# Nanobody variants against a type I restriction enzyme R protein domain

A leucine on a loop of the target lay within reach of every CDR of the starting nanobody. The target was a Bacteroidota protein containing a type I restriction enzyme R protein N-terminal domain. Nothing was measured experimentally: all structures and binding effects were computational predictions.

Target sequence: MIPLNLPSFDIKLQGTREHPRIFDILRRRYISLTPEEWVRQSFIHYLIHHLGYPSTLLANEISLKVGQKTLRADSVLFNQSLQPRMIIEYKAPTIEITQKVFDQISAYNLLLHADYLIVSNGMKHYCCKMDYIGKKYLFLDHIPRYEEL

Starting nanobody: QVQLVESGGSLVQPGGSLRLSCAASGRTLDIYVIGWFRQAPGKEREFVAAILWSASIANYADSAKGRFTLSRDNTKNTVYLQMNSLKPDDTAVYYCAALPLPSDVRPSENYQYWGQGTQVTVSS

Computed backbone of the complex, before any changes:
Amino acid sequence: MIPLNLPSFDIKLQGTREHPRIFDILRRRYISLTPEEWVRQSFIHYLIHHLGYPSTLLANEISLKVGQKTLRADSVLFNQSLQPRMIIEYKAPTIEITQKVFDQISAYNLLLHADYLIVSNGMKHYCCKMDYIGKKYLFLDHIPRYEEL
Amino acid sequence: QVQLVESGGSLVQPGGSLRLSCAASGRTLDIYVIGWFRQAPGKEREFVAAILWSASIANYADSAKGRFTLSRDNTKNTVYLQMNSLKPDDTAVYYCAALPLPSDVRPSENYQYWGQGTQVTVSS
């Protein structure tokens, strides 16, 4: 596994060198381990164990129907009213995260109306807060703790 | 275009358990959340619990936390409400309802599709 710019976590691994698998703590099953999946699972552990995010409000690989449209999201945090609050997208550690990535994710977030967008490749982590009145997004200097949301 | 049918209501003793089912049919792709409400005689319909149609993300009223659990079976278009440690205060007609768009899950007026209800009676 490639070391990430995240704390170490006790992540369950299984399978062979040729077909490695990783435990998804949200879906509670083993799935194929890829560089992007390594980032997702490491980041989800970080949110839960270091930043206080409740695992019962997080979902991985979710399709959400909004009106007649369907959106597939890598991870979503919901509020207690089951509305999307944060959308998280992952990239493999070798993939550069650019401003264009955020322009694209914020445009399609008009369907979900989430307050926060995160993109991470495990080495760099970016978070912005949506300003729907000003039709823009504001980068934060850190990934917020759950209580700051 | 969404039809909901509850089942599983019955008479149970205090401390007992019961599993309610909410089977959805029709345009189930138009469902965002399935909610459960209950109404005792002479009282307003009250929120019990709600679950996302597409994921196991749920919200519970304080009276249900720790005793009731929502789950879903994607293959059967069905949501289950497992009710444990039942009390006489849980006696009510239980309704499932569908919320087609993201909004607050607790107000009953936000739900557009309703089942006919199933009676749960917990003897005192």
């Amino acid at each position: 596994m490639i070391p990430l710019n995240l704390p170490s976590f006790d992540i369950k691994l299984q399978g062979t060198r040729e077909h490695p698998r990783i435990f998804d703590i949200l879906r509670r099953r083993y799935i194929s381990l890829t560089p992007e999946e390594w980032v997702r699972q490491s980041f989800i552990h970080y949110l839960i164990h270091h930043l206080g995010y409740p695992s019962t409000l997080l979902a991985n690989e979710i399709s959400l129907k909004v009106g007649q449209k369907t959106l597939r999201a890598d991870s979503v945090l919901f509020n207690q009213s089951l509305q999307p609050r944060m959308i998280i997208e992952y990239k493999a550690p070798t993939i550069e995260i650019t401003q264009k990535v955020f322009d694209q994710i914020s445009a399609y977030n008009l369907l979900l109306h989430a307050d926060y967008l995160i993109v991470s490749n495990g080495m760099k982590h970016y978070c912005c807060k949506m300003d729907y009145i000003g039709k823009k997004y504001l980068f934060l200097d850190h990934i917020p703790r759950y209580e700051e949301l | 275009q969404v039809q909901l049918v509850e089942s599983g209501g019955s008479l149970v003793q205090p401390g007992g358990s019961l599993r309610l089912s909410c089977a959805a049919s029709g345009r189930t792709l138009d469902i965002y959340v399935i909610g459960w409400f209950r109404q005792a005689p002479g009282k307003e319909r009250e929120f019990v619990a709600a679950i996302l149609w597409s994921a196991s993300i749920a919200n519970y009223a304080d009276s249900a936390k720790g005793r009731f659990t929502l789950s879903r079976d994607n293959t059967k278009n069905t949501v289950y409400l497992q009710m444990n440690s039942l009390k006489p205060d849980d006696t009510a007609v239980y309704y499932c309802a569908a919320l087609p768009l993201p909004s607050d899950v607790r107000p009953s007026e936000n739900y557009q599709y309703w089942g006919q209800g199933t009676q749960v009676t917990v003897s005192s």

Residues were numbered sequentially along each chain, without an antibody numbering scheme. The leucine was the target's Leu82, in the loop running from Gln80 to Pro84. Beside it, the site took in Phe78, Leu57 to Ala59, and a strand from Ile62 to Val66. Each variant was built on the best design so far, called the working design, and compared with it.

## 1. Position 52

With threonine in place of Leu52, the variant was predicted to be a far worse binder than the working design. This CDR2 leucine had rested against the target's Phe78, and the variant could not be placed reliably on the target. Threonine is shorter and partly polar, so it probably covered the aromatic ring poorly. The edit was dropped.

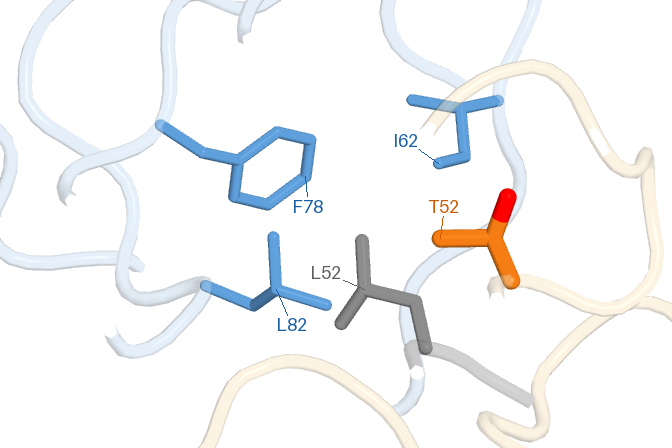
Threonine in place of Leu52 near the target's Ile62, Phe78 and Leu82, with the old side chain gray, the new one orange and target residues blue. Only one of the repeated predictions is pictured each time, with dashes for its possible hydrogen bonds; the text counts only contacts that most of the models share.

## 2. Positions 105 and 106

Tyrosine in place of Val105, together with serine in place of Arg106, was strongly detrimental to predicted binding. In CDR3, the valine had lain against the target's Ser81 and Leu82, while the arginine had hydrogen-bonded to Ser81. No dependable bound arrangement emerged for the variant. Either crowding by tyrosine or the shorter reach of serine could have been responsible, and neither edit was kept.

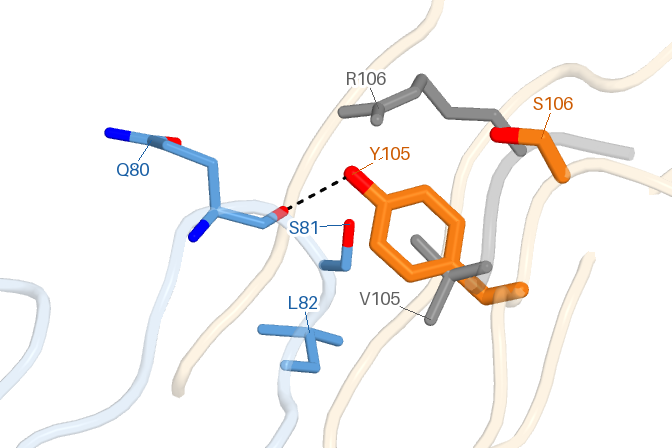
Tyrosine in place of Val105 and serine in place of Arg106, with the target's Gln80, Ser81 and Leu82.

## 3. Position 59

Introduced into the working design, threonine in place of Asn59 produced essentially no net change in predicted binding. Like the asparagine, it hydrogen-bonded from CDR2 to the backbone of the target's Gln80 and sat against Gln80 and Leu82. The binder's Leu52 also gained contact with Leu82, to no evident benefit. One small polar residue apparently stood in for another, and Asn59 stayed.

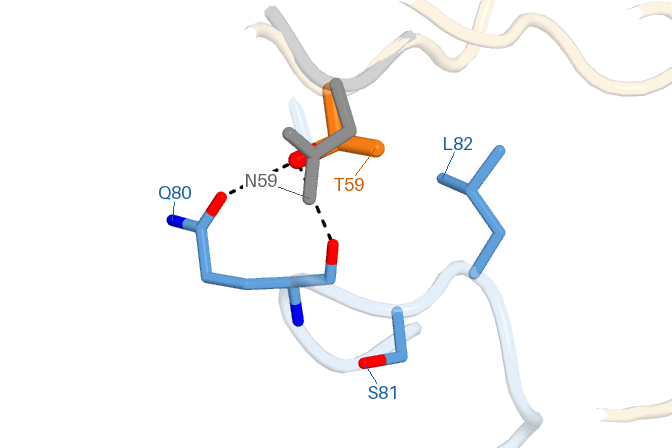
Threonine in place of Asn59, with the target's Gln80, Ser81 and Leu82.

## 4. Position 33

With aspartate in place of Val33, the modelled interface became much weaker. The CDR1 valine had made nonpolar contact with the target's Leu82, whereas the variant's placement was uncertain. A carboxylate beside a leucine would give up water without finding a polar partner, a plausible source of the loss. Valine was retained.

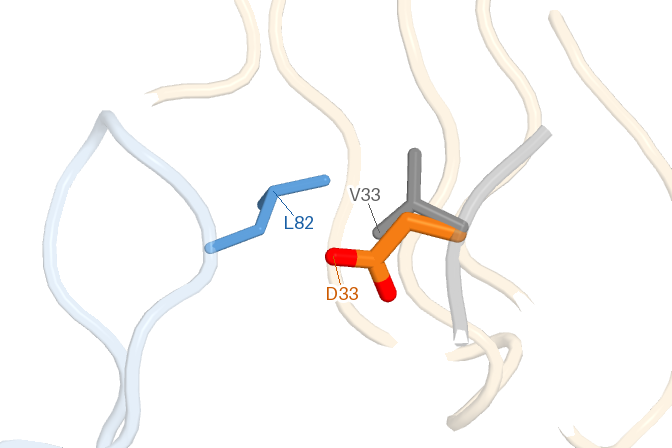
Aspartate in place of Val33, laid onto the earlier design's pose beside the target's Leu82.

## 5. Position 52

With tyrosine in place of Leu52, the predicted complex seemed far more loosely bound. The leucine's contact with the target's Phe78 gave way to no credible binding geometry. Aromatic rings can pack well together, but a long, rigid phenol may not have fitted the space that leucine filled. The edit was discarded.

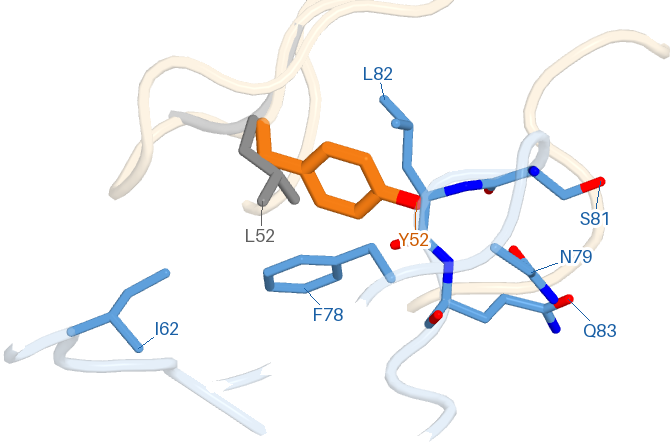
Tyrosine in place of Leu52, laid onto the earlier design's pose among the target's Ile62, Phe78, Asn79, Ser81, Leu82 and Gln83.

## 6. Position 52

Carrying aspartate in place of Leu52, the binder was predicted to underperform the working design by a wide margin. Again it could not be positioned with confidence. Aspartate branches much as leucine does, but it would present a charge to the target's Phe78, suggesting that shape without hydrophobicity was insufficient. Leucine stayed.

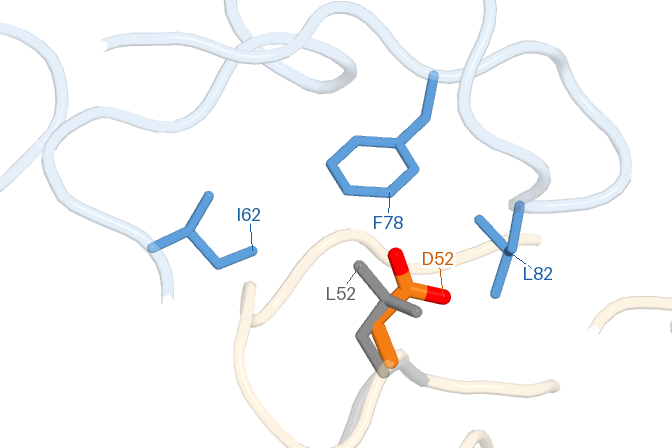
Aspartate in place of Leu52, laid onto the earlier design's pose near the target's Ile62, Phe78 and Leu82.

## 7. Position 106

The variant with tryptophan in place of Arg106 was predicted to be about as good a binder as the working design. The arginine's hydrogen bond to the target's Ser81 disappeared, and the indole only grazed Gln80 and Ser81. The binder's Asn59 and Val105 also lost contact with Leu82. The contacts did not explain why these losses cost so little, but arginine was evidently not essential here. The edit was not adopted.

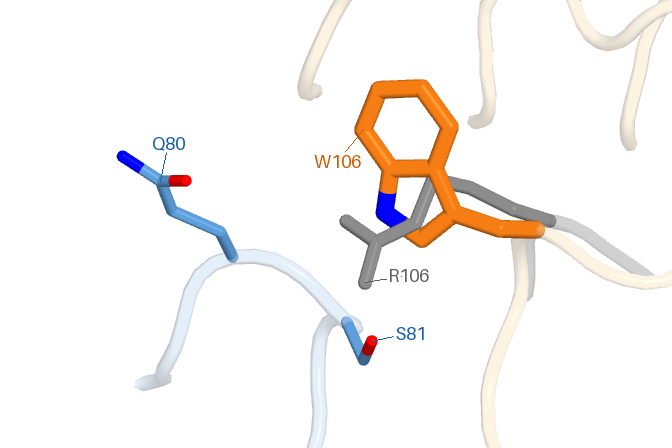
Tryptophan in place of Arg106, with the target's Gln80 and Ser81.

## 8. Position 52

For predicted binding, phenylalanine in place of Leu52 was severely detrimental. Where leucine had met the target's Phe78, there was no trustworthy arrangement to inspect. Phenylalanine is hydrophobic and lacks tyrosine's hydroxyl, so polarity alone could not account for the losses at this position. Leucine's size and flexible, branched shape seemed to matter too, and it was kept.

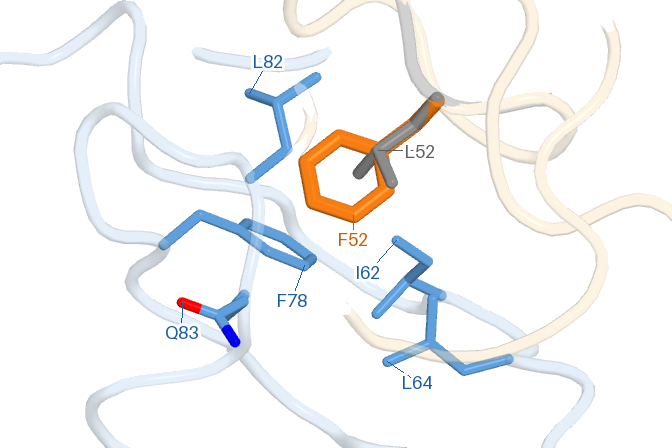
Phenylalanine in place of Leu52, laid onto the earlier design's pose among the target's Ile62, Leu64, Phe78, Leu82 and Gln83.

## 9. Positions 29 and 52

Isoleucine in place of Leu29, combined with proline in place of Leu52, produced a large loss in predicted binding. Leu29 in CDR1 had only brushed the target's Lys65, while Leu52 had packed against Phe78. The variant's position on the target was unresolved. Proline, which shortens the side chain and constrains the backbone, was the likelier cause given the earlier results at 52, but it was not tested alone. Both edits were dropped.

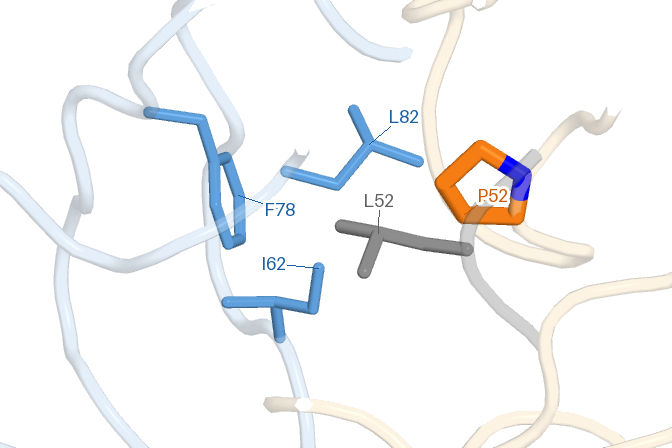
Proline in place of Leu52, with the target's Ile62, Phe78 and Leu82.

## 10. Position 103

With aspartate in place of Ser103, the modelled interface became neither appreciably stronger nor weaker. Both residues made only marginal contact from CDR3 with the target's Ser81 and Gln83. The added charge probably remained in water, with little to gain or disturb. Serine stayed.

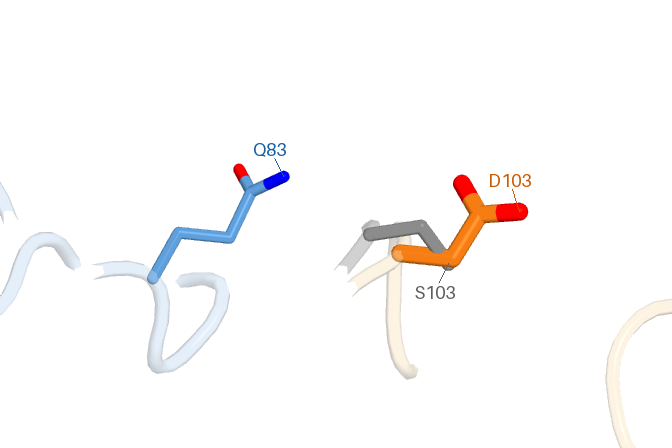
Aspartate in place of Ser103, beside the target's Gln83.

## 11. Position 59

With isoleucine in place of Asn59, the predicted complex seemed far more tightly bound. The hydrogen bond from this position to the backbone of the target's Gln80 was lost, but isoleucine lay along Gln80, Ser81 and Leu82. Meanwhile the binder's Arg106 gained a hydrogen bond to the Gln80 backbone.

Threonine, also branched near the backbone, had made little difference, so the larger nonpolar surface was the likely advantage. Arg106 may have offset the cost of leaving a backbone group unpaired. This variant became the working design.

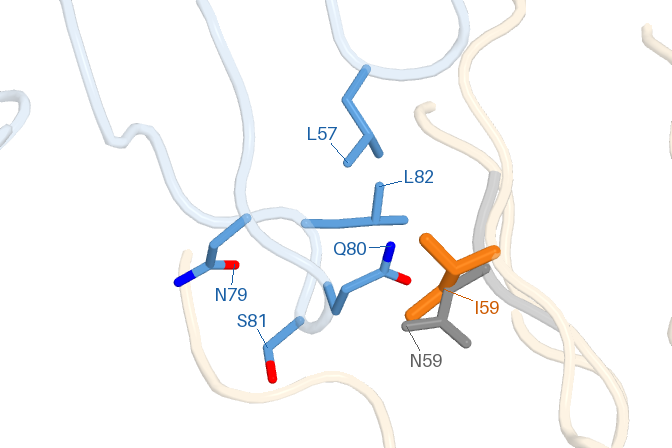
Isoleucine in place of Asn59, with the target's Leu57, Asn79, Gln80, Ser81 and Leu82.

## 12. Positions 105 and 106

Carrying leucine in place of Val105 and phenylalanine in place of Arg106, the binder was predicted to fall far short of the working design. Leucine kept the valine's contacts with the target's Ser81 and Leu82. Phenylalanine could not reproduce the arginine's hydrogen bond to the Gln80 backbone and scarcely reached Gln80 or Ser81. Target Ser81 also lost its packing with Ile59 and its hydrogen bond with Asp104.

The pair appeared to loosen the polar hold on this loop, though the blame could not be divided. Neither edit was kept.

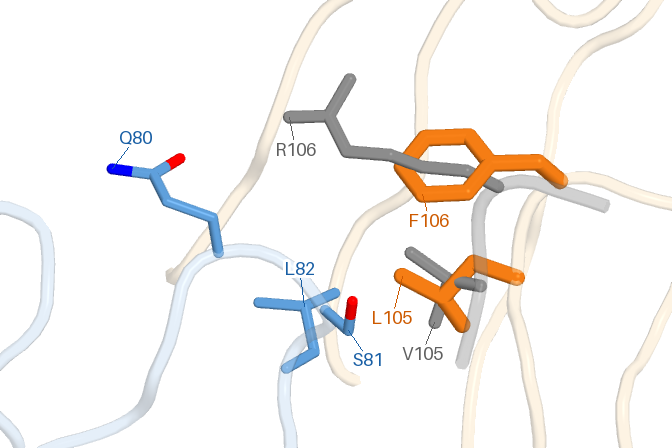
Leucine in place of Val105 and phenylalanine in place of Arg106, with the target's Gln80, Ser81 and Leu82.

## 13. Positions 104 and 106

The variant with asparagine in place of Asp104 and histidine in place of Arg106 was predicted to be a better binder than the working design. Asparagine stayed against the target's Ser81, though without the aspartate's hydrogen bond. Histidine preserved the bond to the Gln80 backbone and added packing against Ser81. Elsewhere, the binder's Tyr32 gained contact with the target's Leu64, and its Ile57 with Leu58.

Compact, largely neutral polar groups may have suited this uncharged stretch of the loop, but neither edit could be credited separately. Both were carried forward.

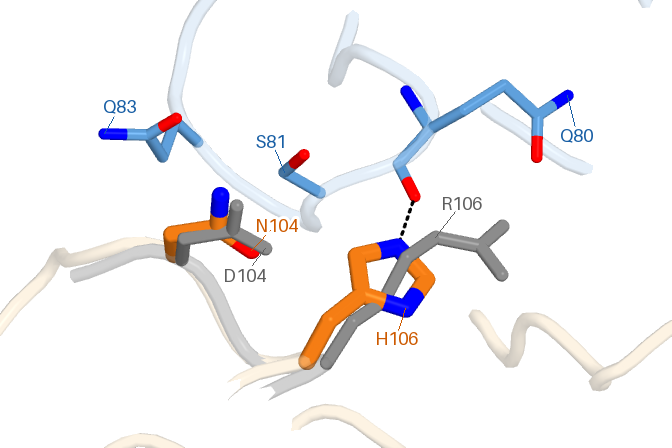
Asparagine in place of Asp104 and histidine in place of Arg106, with the target's Gln80, Ser81 and Gln83.

## 14. Position 55

Glycine in place of Ala55 was highly detrimental to predicted binding. The alanine's methyl group had touched the target's Ile62, whereas glycine held no persistent contact. The binder shifted, losing the hydrogen bond from Ser54 to the target's Ser63 backbone and the packing of Ile59 against Gln80. Removing the methyl probably took away a small anchor and made CDR2 more flexible. Alanine was retained.

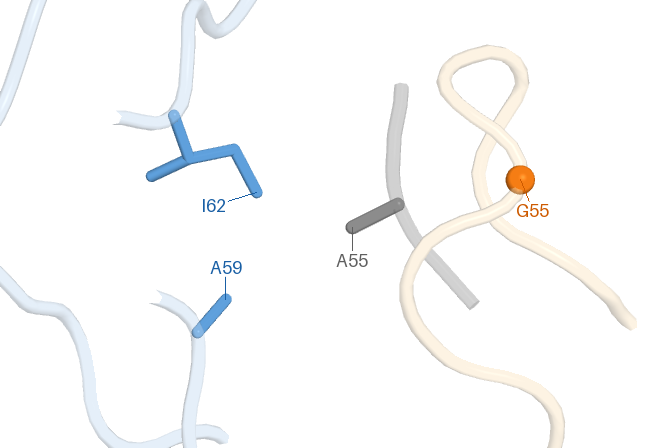
Glycine in place of Ala55, with the target's Ala59 and Ile62.

## 15. Position 104

Introduced into the working design, leucine in place of Asn104 produced a large drop in predicted binding. Asparagine had sat against the target's Ser81, but leucine only skimmed Ser81 and Gln83. The backbone-to-backbone hydrogen bond between Val105 and target Ser81 was lost, as were the bond from His106 to the Gln80 backbone and the contact of Tyr32 with Leu64. A small polar residue, whether aspartate or asparagine, seemed to help seat CDR3 on the loop. The edit was rejected.

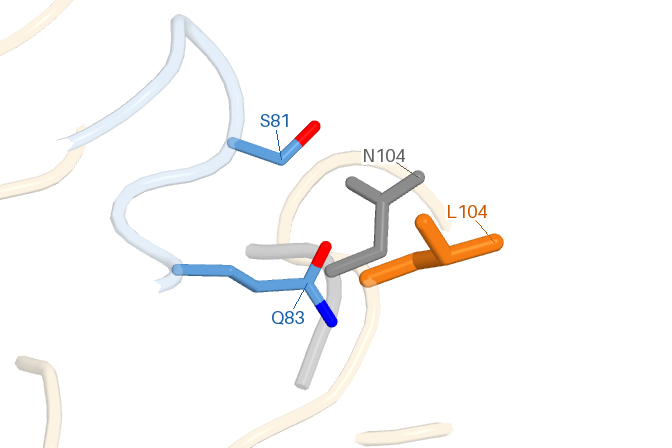
Leucine in place of Asn104, with the target's Ser81 and Gln83.

## 16. Position 103

With lysine in place of Ser103, the modelled interface remained about as strong as before. Lysine, like serine, stayed at the fringe of the target's Ser81 and Gln83. Since neither a negative nor a positive charge had mattered, this side chain probably faced solvent. The working design was unchanged.

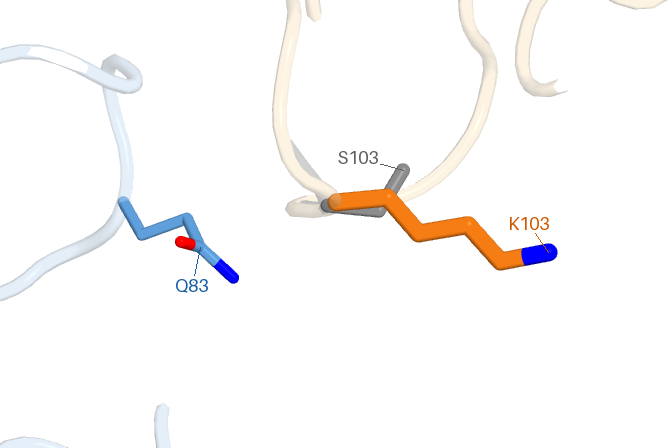
Lysine in place of Ser103, beside the target's Gln83.

## 17. Positions 32 and 103

With leucine in place of Tyr32 and arginine in place of Ser103, the predicted complex seemed more loosely bound. The CDR1 tyrosine had packed against the target's Leu64 and hydrogen-bonded to the Leu82 backbone. Leucine lost that bond and hardly reached Leu64, while arginine remained as peripheral to Ser81 and Gln83 as serine had been. The tolerance of position 103 pointed to the missing tyrosine as the cause, although no variant isolated it. Both edits were discarded.

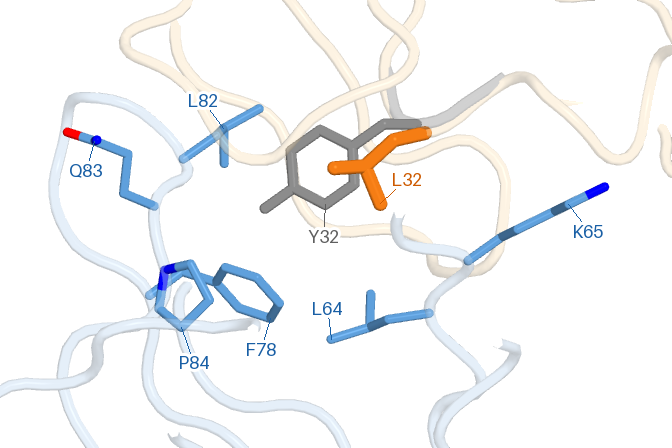
Leucine in place of Tyr32, with the target's Leu64, Lys65, Phe78, Leu82, Gln83 and Pro84.

## 18. Position 102

With isoleucine in place of Pro102, the binder was predicted to outperform the working design. The CDR3 proline had rested on the target's Val66, and isoleucine met Pro84 instead. One nonpolar contact replaced another, so the contacts alone did not explain the gain. A closer fit or a less constrained backbone may have contributed. The edit was kept.

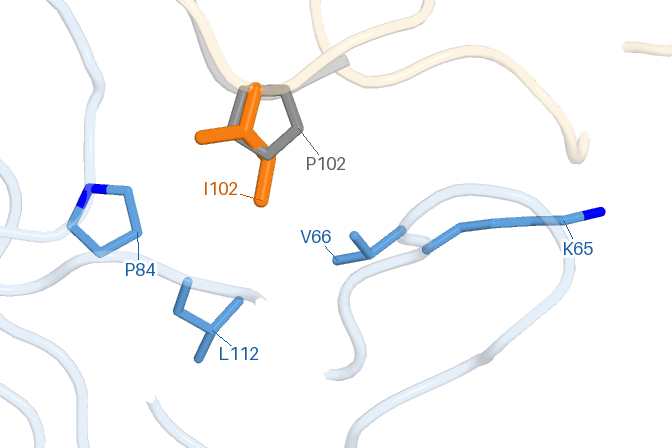
Isoleucine in place of Pro102, with the target's Lys65, Val66, Pro84 and Leu112.

## The final design

Variant 18 was the best overall, carrying isoleucine in place of Asn59, isoleucine in place of Pro102, asparagine in place of Asp104 and histidine in place of Arg106. It was predicted to bind far better than the starting nanobody, and its interface was modelled with confidence.

Final nanobody: QVQLVESGGSLVQPGGSLRLSCAASGRTLDIYVIGWFRQAPGKEREFVAAILWSASIAIYADSAKGRFTLSRDNTKNTVYLQMNSLKPDDTAVYYCAALPLISNVHPSENYQYWGQGTQVTVSS

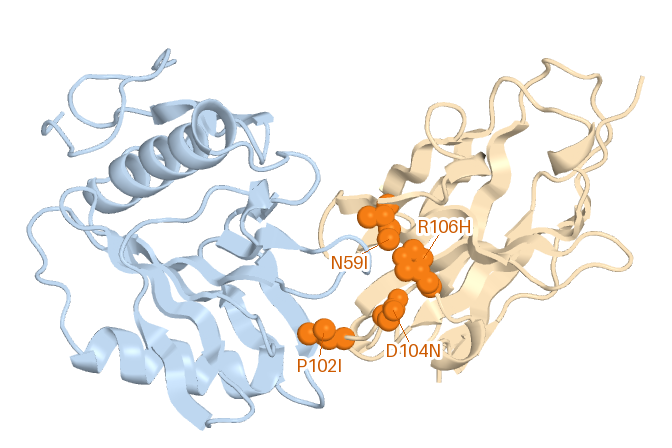
The whole final complex, with the target pale blue, the binder pale orange and the side chains that differ from the start as orange spheres.

## What the target wanted from a binder

The predictions favored aliphatic side chains around the target's Phe78 and Leu82: leucine at binder position 52, isoleucine at 59 and valine at 105. Alanine at 55 against Ile62 and isoleucine at 102 against Pro84 extended this nonpolar surface. Ile57, which was never edited, covered the target's Leu57 to Ala59 and Phe78.

Along the target's Gln80 and Ser81, the predictions favored compact polar residues. In the final model Asn104 hydrogen-bonded to Ser81, His106 to the Gln80 backbone, and the Val105 backbone to that of Ser81. Tyrosine at 32 supplied both a ring for the target's Leu64 and a hydrogen bond to the Leu82 backbone. The binder's Asp30 formed a salt bridge with Lys65 and its Ser54 bonded to the Ser63 backbone, though neither was varied.

The predictions argued against polar or aromatic replacements at 52, aspartate at 33, glycine at 55 and leucine at 104. Larger residues at 105, proline at 52 and leucine at 32 also fared poorly, but only in paired edits. Position 103 accepted either charge and offered no predicted gain.